Q: The target is a DUF4198 domain-containing protein from Campylobacter.

Target sequence: MNKHLFALLALAAFSSHSLAHEFWLFGSSKEVTSVDIGYADDFPTVEKIPDNRIALFEAPYIINKNGEKLSLKQSGENYHYERAKLENGSYLIAGEYKPTFWTKASDGTWHMGKTKEDIKDAKYCKKASMSAKGIINKNAKDDSVTKPSQQRLEIVPLDNPANFKVGVPFKVKILFEGKPLENATLDGTFDGFLKEKSAFHGQTESDGTIEVLALKPGKWLLQTVHKMPFADSKICDDETIAATLAFEIKQ

Starting minibinder: MTEEEATEERFRRFISKFSDEFIAQIRAEYLEERRRGDPPGFRGLDDELVQLFFRVLDEVYRERFE

In silico complex, binder last:
């Protein structure tokens, strides 16, 4: 890790969203509809989800223009989900990594599913969850994907990402429990960028919006992390929620 | 207005929202990376659009700190 990465991520660098992995969703609909769960260090390369983590992932689902949830079924690799092909239109992909306690013992090891009540001399505890959002455009670039997914923390694009252009700022909004989140940090990376650096870093305005500037084409991942004190400090220290939005910029 | 001039204007508007501290910080990191000699093949430092962005950033820096 070098100095400019530290400088770009100064406020977020020590939250230790600690999972070291990012969570994203990509999919397409041609003869079938397929969605992959990305849970890895090297966006956008997908990997087998570790056996001790697979139960934490809910099956991803699709949200159509009417806000209806369309189910997907796991098929093949444990990260791969399918359904019948979609009708033409623009769709959201949504998925969840279930809230899970993580407690760091005095020897530096992390214990999944344990709290400060379970670990003697615990150094730190967080209740962590993640949400991911992706987009499918099937012969369409309509604005249905600019609607909130209703996930607890989410990044909402204010235009269909198929319209984003390299070198032209575009807007997103961060919502927490349906409300705009001011001063929320947004980080971005793209395919082939050094994983220890943000390709974009910024904070939301008072209305929860932020302009994002992408200087490279390809697959992009935006991420925000919201951290709150846990209600009972005897049990745990923080609650940490991460949310992502994955899309492609073709120009 | 040329396409390049329009892009410069968009970059200037975008960068003008940065705090003085953030402008100085990003500029310092960029200059350090350039001095280390990593531009060929390093993550877009030799890309024309990336170079335009940092040229505009440097102009804003000079306006604020000179």
């Amino acid at each position: 890790m070098n100095k400019h990465l530290f400088a770009l991520l100064a406020l977020a660098a020590f939250s230790s969203h600690s999972l070291a992995h990012e969570f994203w969703l990509f999919g397409s609909s041609k003869e079938v509809t397929s969605v992959d769960i990305g849970y890895a260090d090297d966006f956008p390369t997908v990997e087998k989800i570790p056996d001790n983590r697979i139960a934490l992932f809910e099956a991803p689902y699709i949200i159509n223009k009417n806000g209806e949830k369309l189910s997907l079924k796991q098929s093949g690799e444990n990260y791969h989900y399918e359904r019948a092909k979609l009708e033409n239109g623009s769709y959201l992909i949504a998925g969840e990594y279930k809230p899970t306690f993580w407690t760091k013992a005095s020897d530096g090891t992390w214990h999944m599913g344990k709290t400060k009540e379970d670990i003697k001399d615990a150094k730190y505890c967080k209740k962590a969850s993640m949400s991911a959002k992706g987009i499918i455009n099937k012969n369409a670039k309509d604005d249905s994907v600019t609607k909130p997914s209703q996930q607890r923390l989410e990044i909402v694009p204010l235009d269909n990402p198929a319209n984003f252009k390299v070198g032209v700022p575009f807007k997103v909004k961060i919502l927490f429990e349906g409300k705009p989140l001011e001063n929320a940090t947004l980080d971005g990376t793209f395919d082939g960028f050094l994983k220890e650096k943000s390709a974009f870093h910024g904070q939301t305005e008072s209305d929860g919006t932020i302009e994002v500037l992408a200087l490279k084409p390809g697959k992009w991942l935006l991420q925000t992390v919201h951290k709150m004190p846990f209600a009972d400090s005897k049990i745990c220290d923080d609650e940490t929620i991460a949310a992502t939005l994955a899309f492609e910029i073709k120009q | 207005m040329t396409e390049e001039e329009a892009t410069e204007e968009r970059f200037r508007r975008f960068i003008s929202k940065f705090s003085d501290e953030f402008i100085a910080q990003i500029r310092a990191e960029y200059l350090e990376e350039r001095r280390r000699g990593d531009p060929p093949g390093f993550r877009g430092l030799d890309d024309e659009l990336v170079q335009l962005f940092f040229r505009v950033l440097d102009e804003v820096y000079r306006e604020r700190f000179e």

A: All structures and binding outcomes here are computational estimates, and none has been measured.

Q: What does F18M do to the binder?

A: It scores level with the starting design, which remains the parent. Loop residue F18 has no stable target contact, and methionine only grazes target L5.

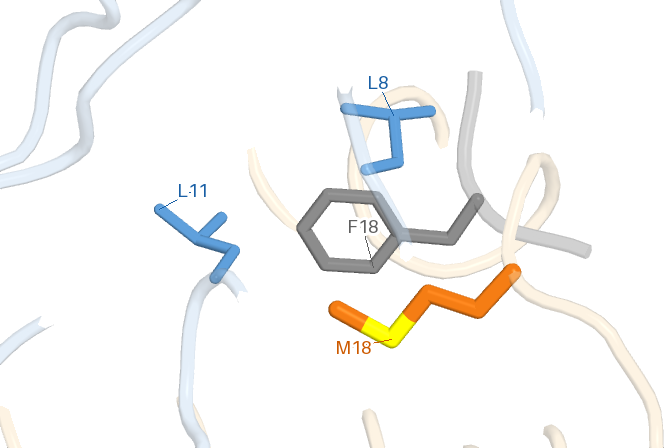
F18M near target L8 and L11, with the old side chain in gray, the new one in orange and target residues in blue. In every panel, a dashed line is a polar contact in that particular model; some don't hold up in repeat predictions, and the text doesn't count them.

Q: And E33S, in helix 2?

A: Predicted binding hardly changes, so the parent stays. The pose shifts, and a salt bridge to target K197 gives way to a faint contact with target L11, suggesting that the bridge is dispensable.

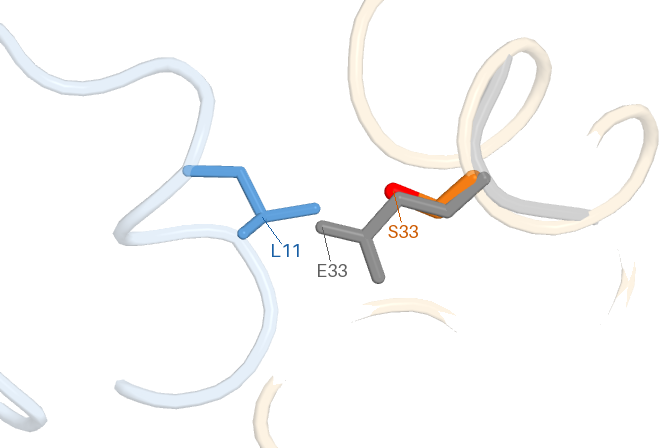
E33S beside target L11, with the old binder laid onto the new pose.

Q: What about F18M/F42Y?

A: This mutant is predicted to strengthen binding and becomes the parent. Loop residue F42 rests on target L194; in a shifted pose, tyrosine nestles against target F190, F193, A199, L215 and K216 and hydrogen-bonds to the A199 backbone. Since F18M alone is neutral, the gain probably comes from tyrosine, whose hydroxyl adds a polar anchor to the ring.

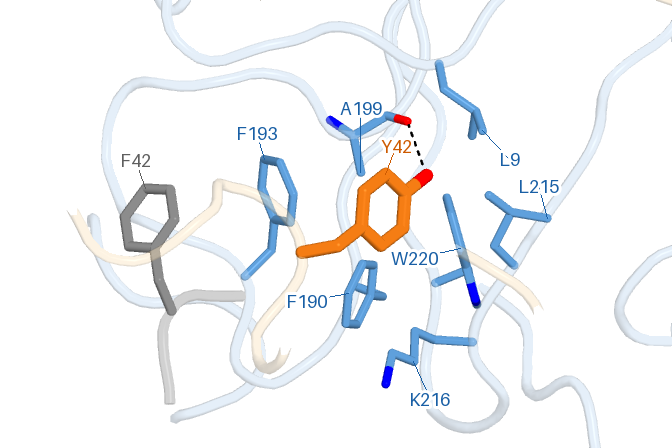
F42Y among target F190, F193, A199, L215 and K216, with the old binder laid onto the new pose.

Q: How does S19P/F22E fare?

A: It is predicted to be tolerated, without gain, and is set aside. Loop position 19 has no lasting contact either way. In helix 2, glutamate gives up the ring's packing on target F6, and the pose shifts.

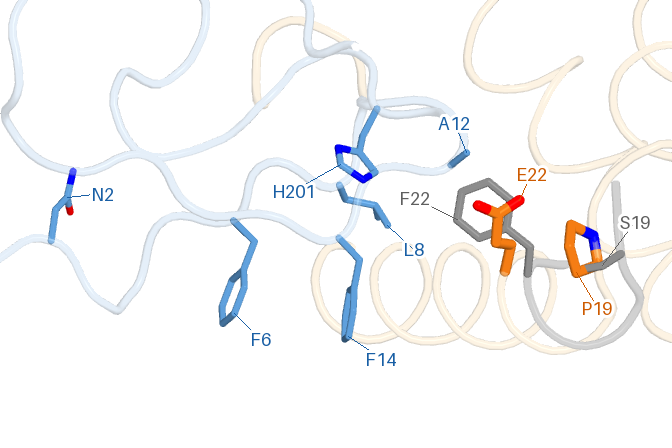
S19P/F22E with target F6, L8 and H201.

Q: And F14Y/S19Y?

A: It scores far below the parent and is dropped. In helix 1, F14 lies against target P169, E211 and L213, whereas the mutant cannot be placed reliably. An added hydroxyl may suit that largely nonpolar patch poorly, but either mutation could be responsible.

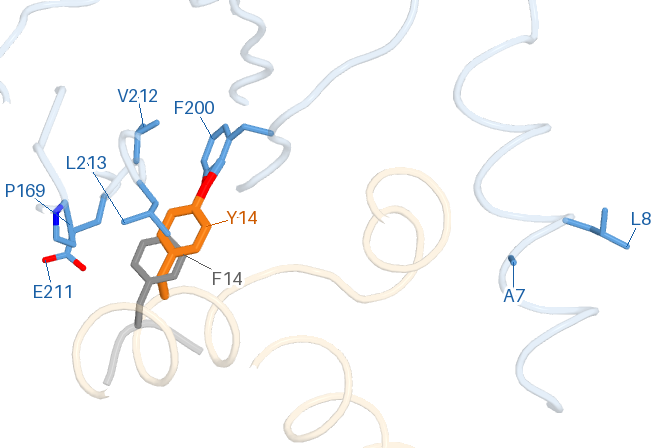
F14Y with target P169, E211 and L213.

Q: What does S19P do alone?

A: It is computed to be neutral, leaving the parent in place. Neither residue holds a target contact, though binder Y42 and D47 lose their packing on target A199 and K216, respectively.

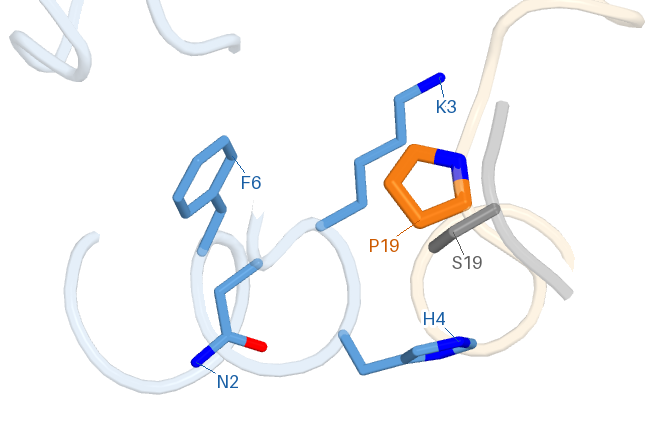
S19P near target N2, K3, H4 and F6.

Q: How about I26L/P39Y?

A: It scores about the same and is not kept. Leucine in helix 2 loses isoleucine's contact with target L8, and loop position 39 stays unengaged. The pose shifts, and the same Y42 and D47 packing disappears, again at little apparent cost.

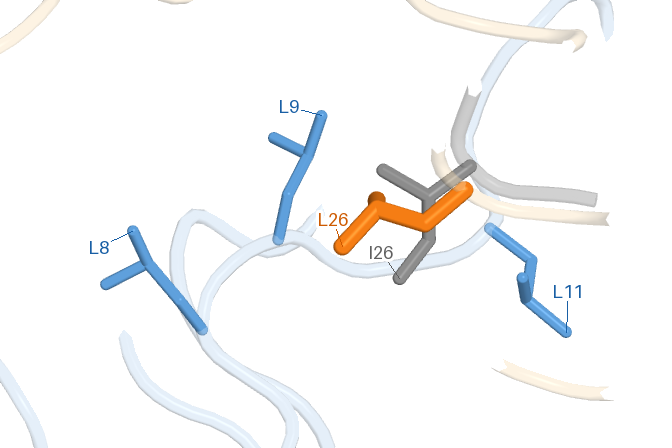
I26L near target L8, L9 and L11.

Q: What happens with M18W/I26M?

A: The pair is predicted to weaken binding, so the parent stands. Position 18 still lacks a steady partner, while position 26 moves from target L8 to L9. The shifted pose takes binder Y42 off target F190, but these contacts offer no clear explanation.

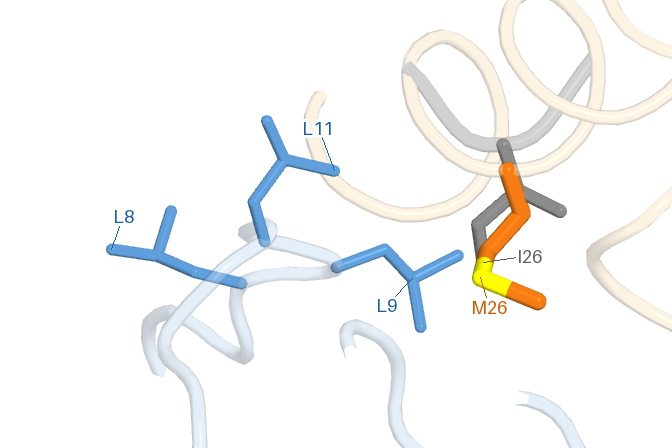
I26M near target L8, L9 and L11.

Q: And E29D/F53D?

A: This is computed to be unfavorable and is discarded. In a different pose, D29 in helix 2 gains a salt bridge to target K216, but position 53 in helix 3 loses target L213 and L215. Charged aspartate is probably a poor substitute for a ring covering two leucines, although its effect is not isolated.

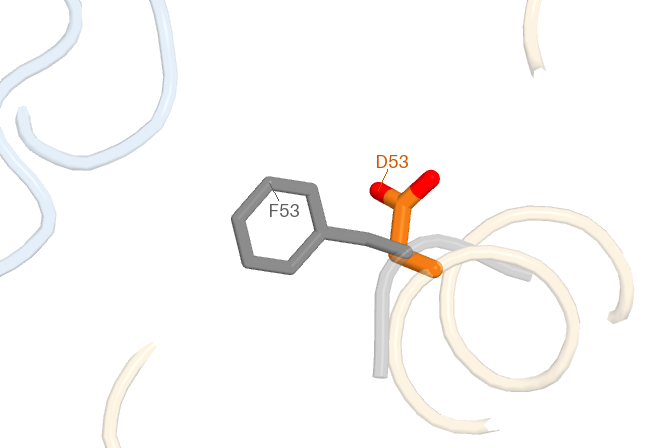
F53D, with the old binder laid onto the new pose and no target residue close enough to draw.

Q: What about F14L/S19N?

A: It scores alongside the parent, which is retained. Leucine preserves the contacts with target P169, E211 and L213, so position 14 apparently needs no ring. The pose differs, and the previously unengaged position 19 hydrogen-bonds to the target backbone at S198 and A199, without net benefit.

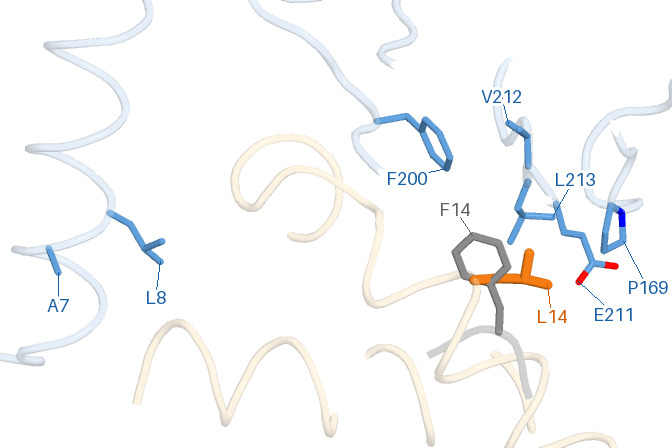
F14L with target P169, E211 and L213.

Q: And L49Y, in helix 3?

A: It is predicted to be tolerated, with no advantage to carry forward. Tyrosine keeps target V166 and trades L215 for K216 and P217. As the pose shifts, binder R10 switches its hydrogen bond from target G167 to V166, and binder F14 and K17 lose target E211. Gains and losses may cancel.

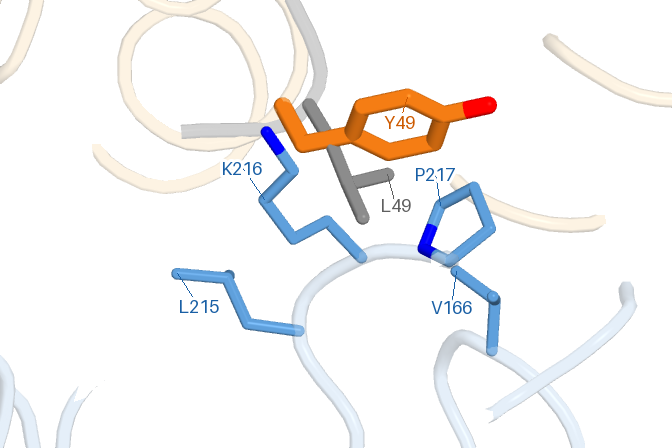
L49Y with target V166, L215, K216 and P217, the old binder laid onto the new pose.

Q: What does F14V/E29M do?

A: It is predicted to boost binding greatly and becomes the parent. Valine keeps target P169 and L213 but leaves E211, which now pairs with binder R13, while binder K17 moves to target E205 in the shifted pose. Methionine reaches target F193 and L194, where glutamate has no stable contact. Both nonpolar side chains plausibly suit their patches, but their shares cannot be separated.

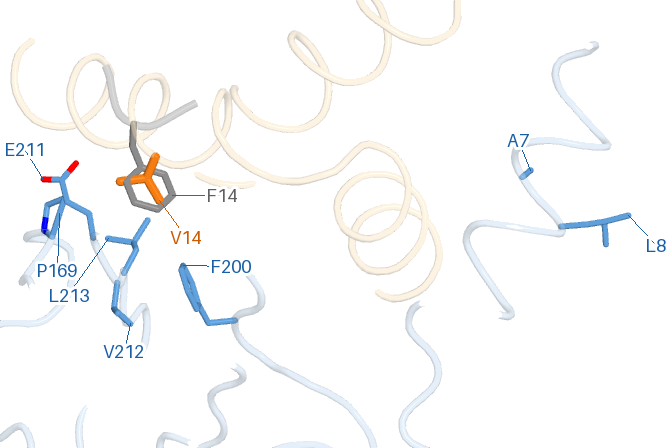
F14V with target P169, E211 and L213.

Q: How does F11Y/R13P compare?

A: It scores below the new parent and is dropped. Tyrosine keeps phenylalanine's contacts with target G167 and L213, but proline removes the salt bridge to target E211. Lacking a backbone amide hydrogen, proline may also disturb helix 1, though tyrosine could contribute to the loss too.

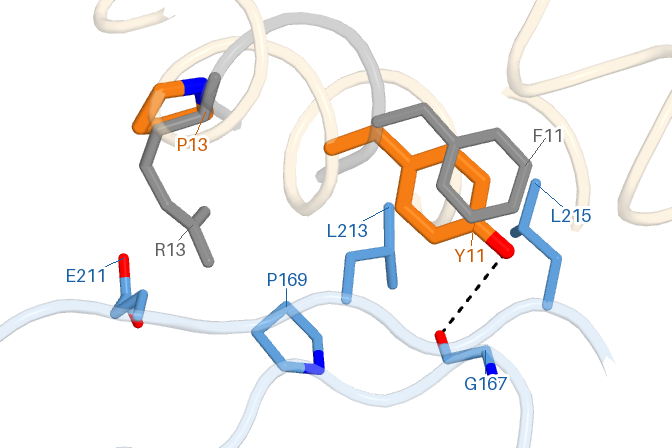
F11Y/R13P with target G167, E211 and L213.

Q: And M29I?

A: The mutation is predicted to be advantageous and is carried forward. Isoleucine keeps target L194 and gives up F193, so contacts alone do not explain the gain. Perhaps the branched, less flexible side chain pays a smaller price for settling into place.

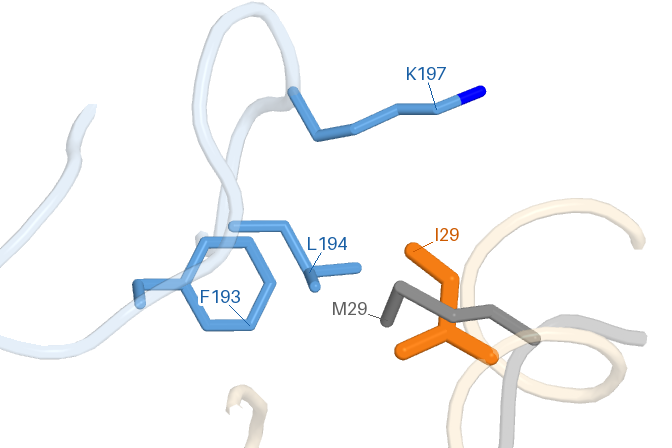
M29I with target F193, L194 and K197.

Q: What about I29W/G41M?

A: It is predicted to diminish binding, so I29 and G41 stay. Tryptophan extends from target L194 to F193 and K197, and methionine presses on target F193 and L194, which the loop glycine only brushes. However, binder Y42 loses target F193, and binder D47 loses its salt bridge to target K216. The added bulk may displace more useful contacts.

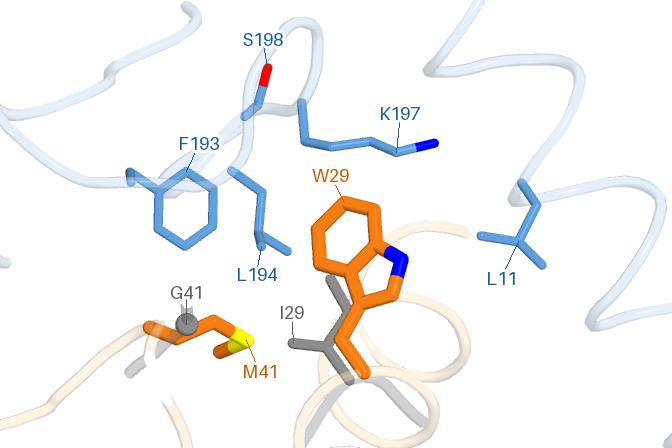
I29W/G41M with target F193, L194 and K197, the old binder laid onto the new pose.

Q: And K17E/F53M?

A: It is computed to be highly unfavorable and is rejected. In the parent, K17 pairs with target E205 and F53 covers target L213 and L215; the mutant has no dependable pose. Charge repulsion and loss of the ring are both possible causes.

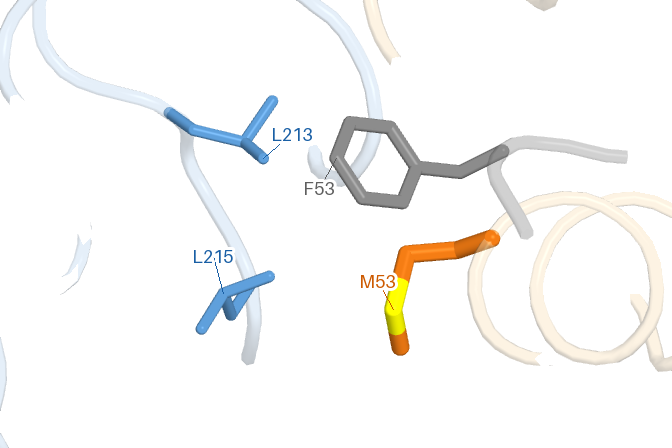
F53M with target L213 and L215.

Q: What happens with F11A/F53E?

A: This mutant is predicted to be severely damaging, and the parent stays. Alanine loses target G167 and scarcely reaches L213, while glutamate keeps target L215 but loses L213. Stripping both rings from this hydrophobic patch is the likely cause.

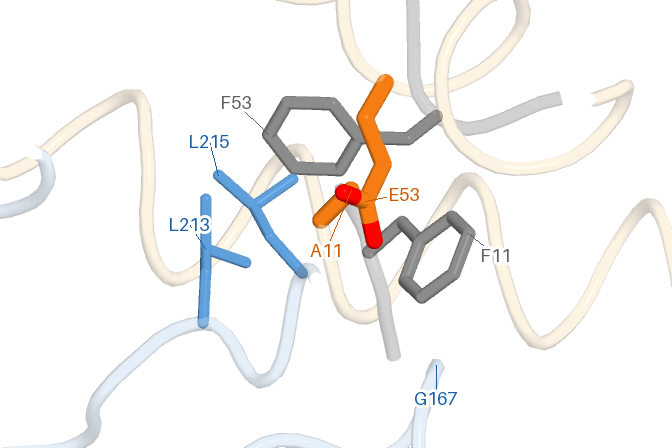
F11A/F53E with target G167, L213 and L215.

Q: Which design comes out best overall?

A: The one carrying F14V/F18M/E29I/F42Y, which scores far above the start and has a confidently predicted interface.

Final sequence: MTEEEATEERFRRVISKMSDEFIAQIRAIYLEERRRGDPPGYRGLDDELVQLFFRVLDEVYRERFE

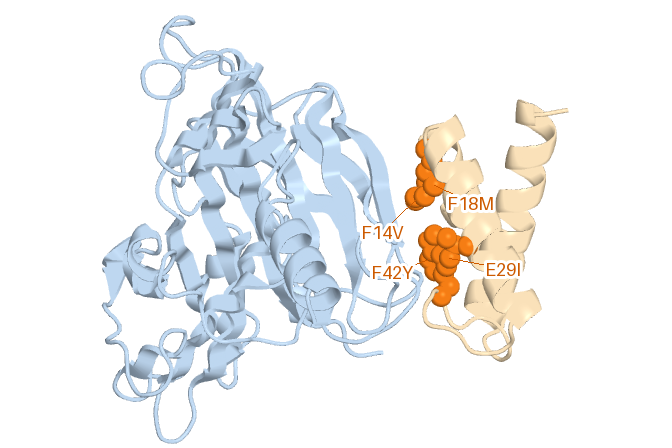
The final complex, with the target pale blue, the binder pale orange and side chains that differ from the start as orange spheres.

Q: So what does this target want from a binder?

A: The predictions favor nonpolar cover over target P169, L213 and L215, supplied by phenylalanines at binder positions 11 and 53 and a compact aliphatic residue such as valine at 14. They also favor isoleucine at 29 against target L194, and tyrosine at 42, which contacts target F193 and L215 and hydrogen-bonds to the A199 backbone.

Around these, binder M18 and F22 meet target F200, and binder L49 meets target V166. Binder R13, K17 and D47 form modelled salt bridges with target E211, E205 and K216, respectively.

The warnings all come from paired mutations, so they are less certain. The predictions disfavor replacing F53, shrinking F11, putting proline at 13, reversing the charge at 17, placing tyrosines at 14 and 19, combining M18W with I26M, and crowding positions 29 and 41.